# Editing a minibinder against a DUF2620 protein

The target is a DUF2620 domain-containing protein from Bacillales.

Target sequence: MIRIVIAGLQKDRIAKCVVAAGGDRVEATVTTDMDGAKKVKNGQADYYIGACNSGGGAALSIAIGLLGYGRCATVAKSGSKPDAQNIEALVSKGTIAFGIAEESIETAVAFIMDSLLKKHAT

Starting binder: SDNDPVTKAAVREFFKGMKKILNAEMDRVLEKYPGLKDDFDIIRREIEGLEETVVENKDELFDNVGKLRKWIREATQKFLDEIEDIVEKYLQNQ

The predicted pose of the binder on its target:
């Protein structure tokens, strides 16, 4: 039900975390930065997750171009741990594209998925 | 003109400016912290890949030069923030 596109580095690692958290409630599609952001822009996917070395900078930059700066956020800086409350706040205010540091993929994706599953439970 | 259509040459010129800013900052940091060379080489490669993607998709990404200029400023700042994060992590681990 929740359609998530995955781009950037470590795409298979992110996809495994998404599917593990969402099971039958999610559809994960591994793709390129451009294709993924286009799918979200066109309503063919609901969310975009991208990773790079420090915060999804390059992977998120294409999403910013297509979706707008206000719909895109880095969920944790390199050297900082992801914060579940901050991620829930981002989801609540309408963030649809998430940049992730490679070192934090498992934690960041778990918090993102928890927040998305809560938002879409009703 | 901000209302002009985006050309491939304009994209390349804006990226030249971005790379000048980011390479100067990375070079300054490397004078003090040469151990970050590999991390910064990855950033340089990411910027090169981003440039090629934007060149090839300019018409879908930007309606006009004004939009490209705004995006370049935002992307440049995003990379500057990543450089700062890398330095902060390096210093925390010393």
């Amino acid at each position: 039900m929740i359609r998530i596109v995955i781009a950037g580095l470590q795409k298979d690692r992110i996809a495994k975390c998404v599917v593990a958290a969402g099971g039958d409630r999610v559809e994960a599609t591994v793709t390129t930065d451009m294709d993924g952001a286009k799918k979200v822009k066109n309503g063919q996917a609901d969310y975009y997750i991208g990773a790079c070395n420090s915060g999804g900078g390059a992977a998120l930059s294409i999403a910013i171009g297509l979706l707008g700066y206000g719909r895109c956020a880095t969920v944790a800086k390199s050297g900082s741990k992801p914060d579940a409350q901050n991620i829930e706040a981002l989801v609540s205010k309408g963030t649809i594209a998430f940049g992730i540091a490679e070192e934090s993929i498992e934690t960041a994706v778990a918090f993102i998925m928890d927040s998305l599953l809560k938002k879409h439970a009703t | 003109s901000d209302n002009d259509p985006v050309t491939k040459a304009a994209v390349r010129e804006f990226f030249k400016g971005m790379k000048k800013i980011l390479n100067a900052e990375m070079d300054r940091v490397l004078e003090k912290y040469p151990g970050l060379k590999d991390d910064f080489d990855i950033i340089r490669r990411e910027i090169e890949g981003l440039e090629e993607t934007v060149v090839e998709n300019k018409d879908e990404l930007f309606d006009n030069v004004g939009k490209l200029r705004k995006w370049i400023r935002e992307a440049t700042q995003k990379f500057l923030d990543e450089i700062e994060d890398i330095v902060e992590k390096y210093l925390q681990n010393q």

All structures and outcomes here come from computer predictions of the interface, and none has been measured.

## Variant 1

Problem: The binder's Trp71 rests against target Ser61 and hydrogen-bonds to its backbone, while binder Glu82 bonds to target Ser54 and the Gly57 backbone. What follows from changing Trp71 to Phe and Glu82 to Ala?

Solution: Computed binding goes down, and the starting design remains the incumbent. The variant cannot be placed reliably on the target. Neither new side chain can make the old hydrogen bonds, a plausible cause, though the two effects cannot be separated.

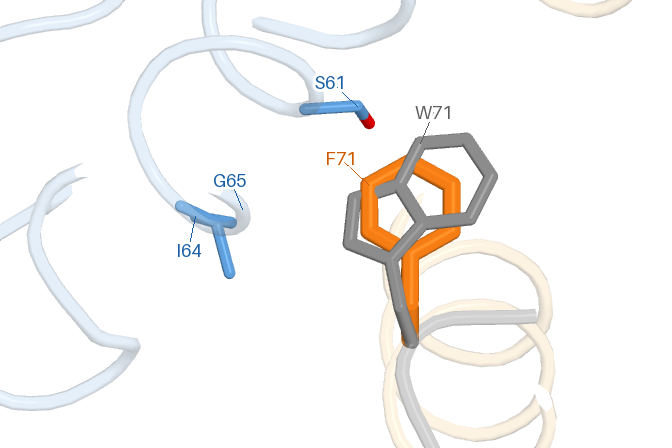
Trp71 to Phe near target Ser61, Ile64 and Gly65, with the old side chain gray, the new one orange and target residues blue. These views use one predicted model apiece and draw its polar contacts as dashes; some don't hold up in repeat predictions, and the text doesn't count them.

## Variant 2

Problem: In the binder's second helix, Leu50 lies against target Ser61 and Ile62, and Glu60 touches target Met34 and forms a salt bridge with Lys38. How does Leu50 to Pro with Glu60 to Ile fare?

Solution: The pair lowers computed binding and leaves the binder's position uncertain. Proline tends to disrupt helices and isoleucine cannot form a salt bridge, so either could be responsible.

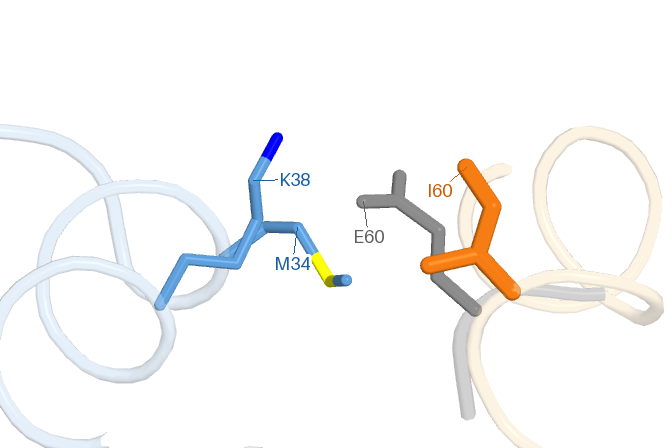
Glu60 to Ile, overlaid on the earlier design's pose, beside target Met34 and Lys38.

## Variant 3

Problem: Ala75, in the binder's third helix, only grazes target Ser61. What does Ala75 to Tyr do?

Solution: Computed binding drops, and no dependable arrangement of the complex emerges. There is probably too little room for an aromatic ring so close to the target.

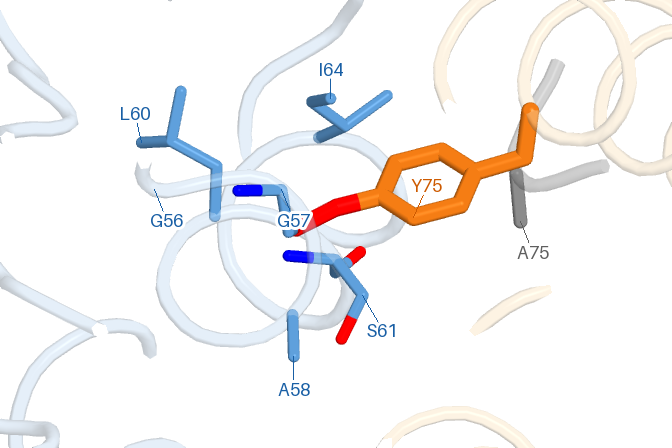
Ala75 to Tyr near target Gly57, Ala58, Ser61 and Ile64.

## Variant 4

Problem: Ile43, in the binder's second helix, makes no consistent contact with the target. What is the effect of Ile43 to Lys?

Solution: Computed binding goes up sharply, making this variant the incumbent. Lys43 hydrogen-bonds to Asn53 and Ser54 in a target loop, which its long, amine-tipped side chain seems well suited to reach. Binder Glu46 also gains contact with target Gly57 and a bond to the Ala58 backbone, while binder Leu50 replaces Phe79 against that alanine.

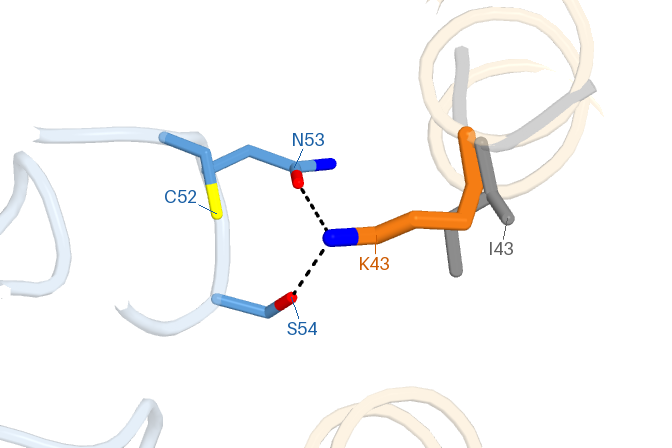
Ile43 to Lys beside target Cys52, Asn53 and Ser54.

## Variant 5

Problem: With binder Lys43 now bonded to target Asn53 and Ser54, what happens on changing Lys43 to Ser?

Solution: Computed binding falls steeply, so lysine stays. Serine merely brushes target Asn53, both hydrogen bonds disappear, and several contacts shift elsewhere. Polarity alone appears insufficient without the length to reach the loop.

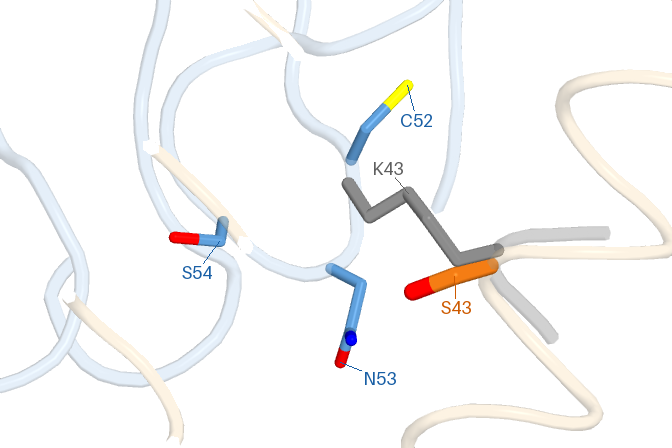
Lys43 to Ser beside target Cys52, Asn53 and Ser54.

## Variant 6

Problem: From the binder's third helix, Glu82 hydrogen-bonds to target Ser54 and the Gly57 backbone. How does Glu82 to Asp compare?

Solution: Computed binding goes down. Aspartate keeps both bonds, but binder Glu46 loses its contacts with target Gly57 and the Ala58 backbone, and binder Leu50 leaves that alanine. The shorter side chain may pull the binder into a less favorable position, despite some new contacts.

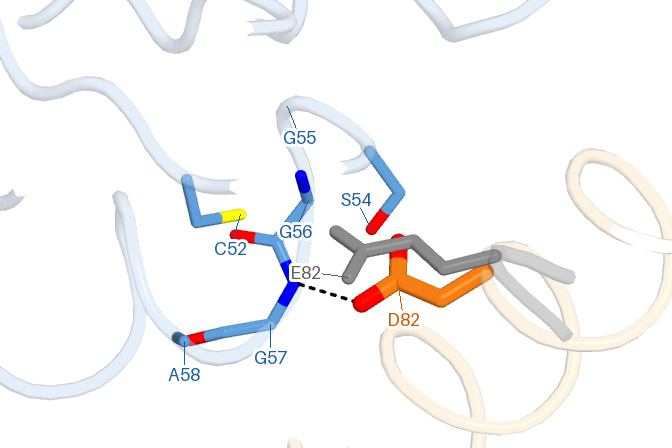
Glu82 to Asp along the target stretch from Ser54 to Ala58.

## Variant 7

Problem: On the binder's third helix, Glu74 leans on target Tyr69 and Asp85 on target Lys77. What comes of Glu74 to Gln with Asp85 to Ala?

Solution: Computed binding rises, and both edits enter the incumbent. Gln74 keeps the tyrosine contact and Ala85 meets target Ser78. Binder Glu46 now reaches target Cys52, and binder Glu82 bonds to the target's Gly56 backbone. Removing two charges may help the helix settle, but neither edit can be credited alone.

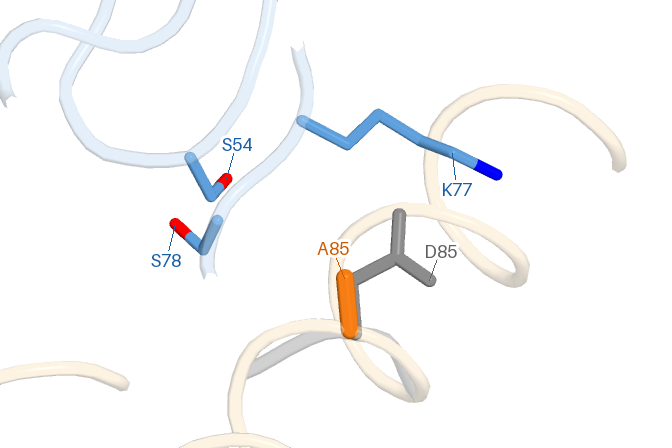
Asp85 to Ala near target Ser54, Lys77 and Ser78.

## Variant 8

Problem: Lys78, in the binder's third helix, hydrogen-bonds to target Ser61 and the Gly57 backbone. Where does Lys78 to Val lead?

Solution: Computed binding goes up, and the edit is carried forward. Valine only skims target Gly57, Ser61 and Ile64. Among other shifts, binder Gln74 gains target Ile64, Ala85 moves to target Lys77, and Lys43 loses its bond to target Asn53. Perhaps the bonds of Lys78 do not repay the cost of partly burying its charge.

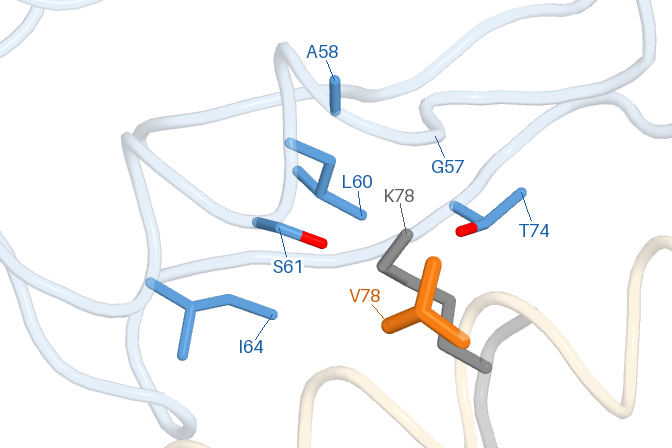
Lys78 to Val facing target Gly57, Ser61 and Ile64.

## Variant 9

Problem: Thr53, in the binder's second helix, sits against target Ile62. What does Thr53 to Tyr bring?

Solution: It brings a large drop in computed binding. Tyrosine touches target Met34 as well as Ile62, but binder Ile42, Glu46 and Leu50 lose their respective contacts with target Asn53, Cys52 and Ser61. The bulky ring probably levers that part of the helix away.

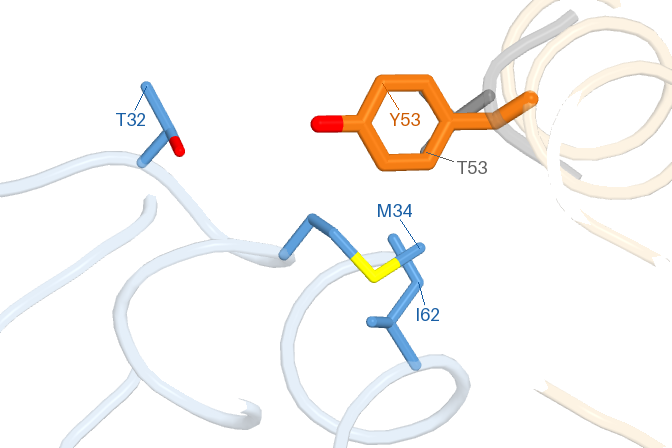
Thr53 to Tyr near target Thr32, Met34 and Ile62.

## Variant 10

Problem: Val54, in the binder's second helix, lightly touches target Ile62, and binder Ala85 rests on target Lys77. How do Val54 to Tyr and Ala85 to Leu fare together?

Solution: Computed binding goes far down, and the prediction settles on no trustworthy placement. Both edits add bulk, so crowding is a reasonable guess, though there are no contacts to confirm it.

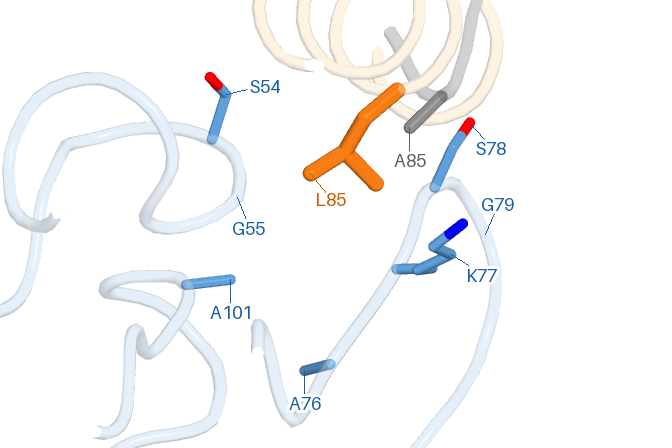
Ala85 to Leu near target Ser54, Lys77 and Ser78.

## Variant 11

Problem: Binder Leu50 contacts target Ala58, Ser61 and Ile62, while binder Gln74 contacts target Ile64 and Tyr69. What results from Leu50 to Ile with Gln74 to Trp?

Solution: Computed binding holds about level, and the incumbent stays. Isoleucine retains target Ala58 and Ile62, and tryptophan touches the same partners as glutamine. Both edits may be tolerated, or their effects may cancel.

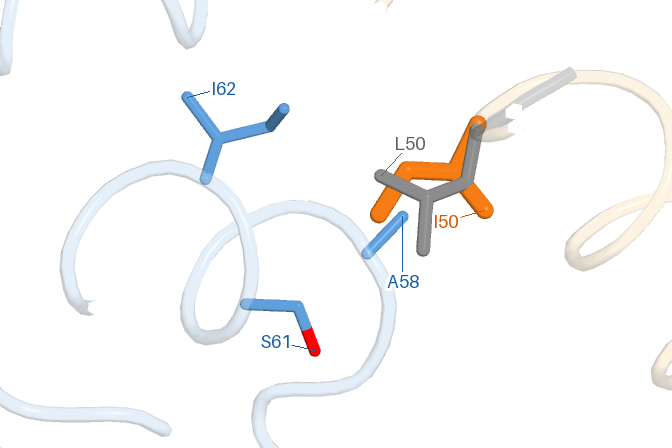
Leu50 to Ile beside target Ala58, Ser61 and Ile62.

## Variant 12

Problem: Asp81, in the binder's third helix, makes glancing contact with target Lys77. What is the effect of Asp81 to Glu?

Solution: Computed binding is essentially unchanged, and the edit is not kept. Glutamate scarcely reaches the lysine either, so the same charge on a longer side chain seems to add nothing.

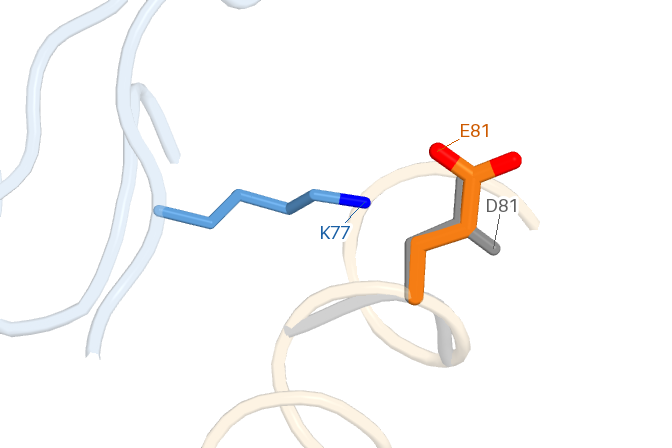
Asp81 to Glu near target Lys77.

## Variant 13

Problem: Leu61, in the binder's second helix, nestles against target Met34, Gly65 and Leu66, and binder Ala85 touches target Lys77. What about Leu61 to Met with Ala85 to Leu?

Solution: Computed binding declines. Methionine trades target Gly65 for Ile62, and Leu85 keeps the lysine contact. Binder Lys43 regains its bond to target Asn53, but binder Ile42, Glu46 and Lys89 each lose a loop contact. Leu85 also appears in variant 10, which suggests it fits poorly, although it is never tried alone.

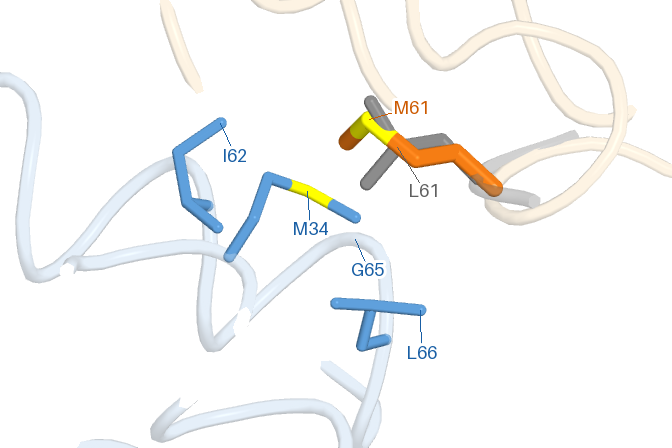
Leu61 to Met among target Met34, Ile62, Gly65 and Leu66.

## Variant 14

Problem: The incumbent still has Leu61 against target Met34, Gly65 and Leu66. How does Leu61 to Ile compare?

Solution: Computed binding hardly moves, and leucine is retained. Isoleucine keeps target Met34 and Gly65 but not Leu66, suggesting that a similar hydrophobic side chain can manage without that contact.

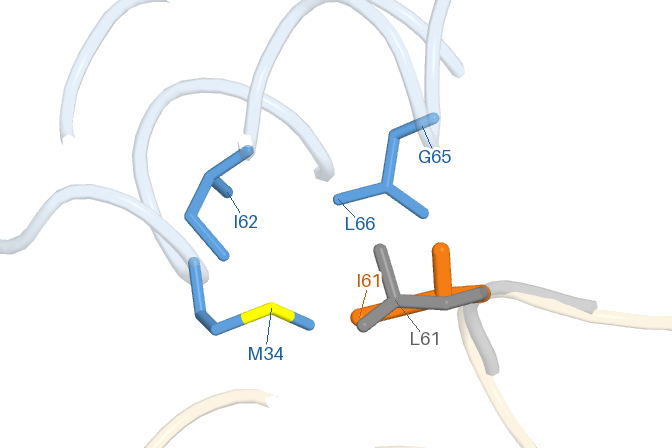
Leu61 to Ile among target Met34, Ile62, Gly65 and Leu66.

## Variant 15

Problem: Ile86, in the binder's third helix, lies against target Ser54. What follows from Ile86 to Asn?

Solution: Computed binding stays about the same, leaving the incumbent in place. Asparagine only brushes target Ser54 and Ser78, while binder Gln92 gains a bond to the target's Gly79 backbone. The lost packing may be minor, or the new bond may offset it.

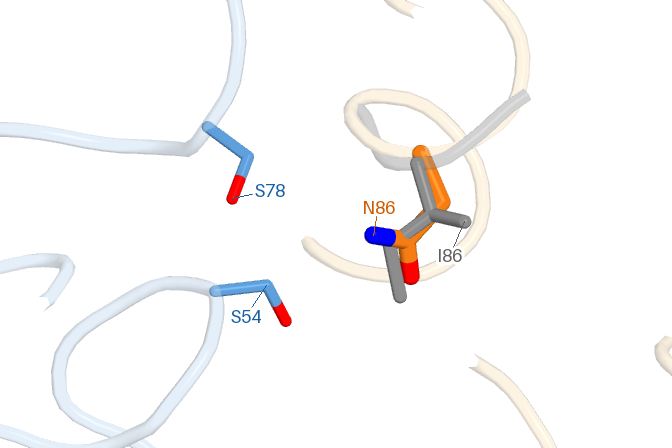
Ile86 to Asn near target Ser54 and Ser78.

## Variant 16

Problem: Binder Glu60 touches target Met34 and pairs with the charge of Lys38, while binder Ala85 meets target Lys77. What do Glu60 to Gln and Ala85 to Glu do?

Solution: Together they send computed binding down. Gln60 replaces the salt bridge with a hydrogen bond, and Glu85 touches target Lys77 and Ser78, while binder Lys89 loses that serine. The missing charge pair, the larger acidic residue at 85, or both could explain the drop.

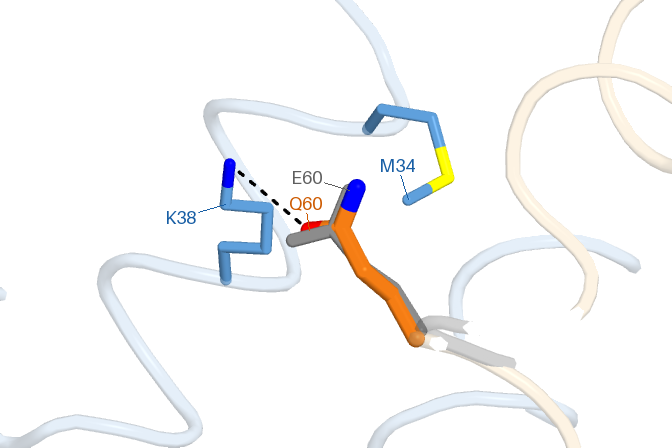
Glu60 to Gln beside target Met34 and Lys38.

## The final design

Variant 8 is the best overall, with predicted binding far above that of the start. It carries Ile43 to Lys, Glu74 to Gln, Lys78 to Val and Asp85 to Ala.

Final binder: SDNDPVTKAAVREFFKGMKKILNAEMDRVLEKYPGLKDDFDIKRREIEGLEETVVENKDELFDNVGKLRKWIRQATQVFLDEIEAIVEKYLQNQ

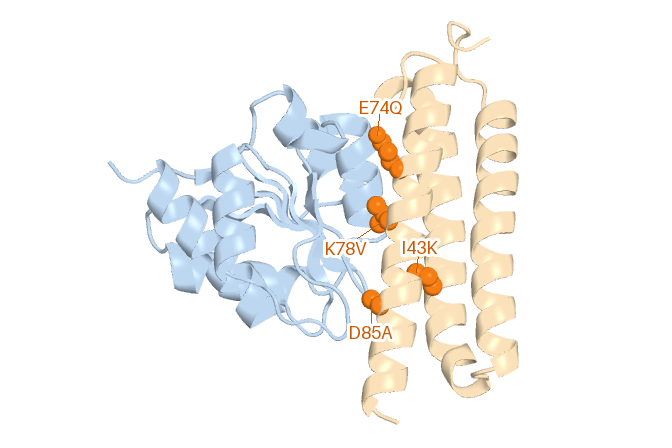
The final complex, with the target pale blue, the binder pale orange and side chains that differ from the start as orange spheres.

## What this target wants

The predictions favor long polar side chains facing the target loop from Asn53 to Gly57. Binder Lys43 has the clearest support, and Glu82 does better than aspartate. Binder Glu46, never edited, adds a backbone bond to neighboring target Ala58.

Against the target's helices, the modelled interface relies on medium-sized hydrophobic residues at binder positions 50 and 61, along with Trp71, which both packs and hydrogen-bonds. Salt bridges join binder Glu60 to target Lys38 and binder Lys89 to target Glu103, though neither is tested alone. On the binder's third helix, valine is preferred to lysine at 78, and paired edits point more tentatively to a neutral residue at 74 and a small one at 85.

The predictions argue against tyrosine at binder positions 53 and 75 and against shortening Lys43 or Glu82. On the weaker evidence of combined edits, they also disfavor proline at 50, tyrosine at 54 and losing the charge at 60.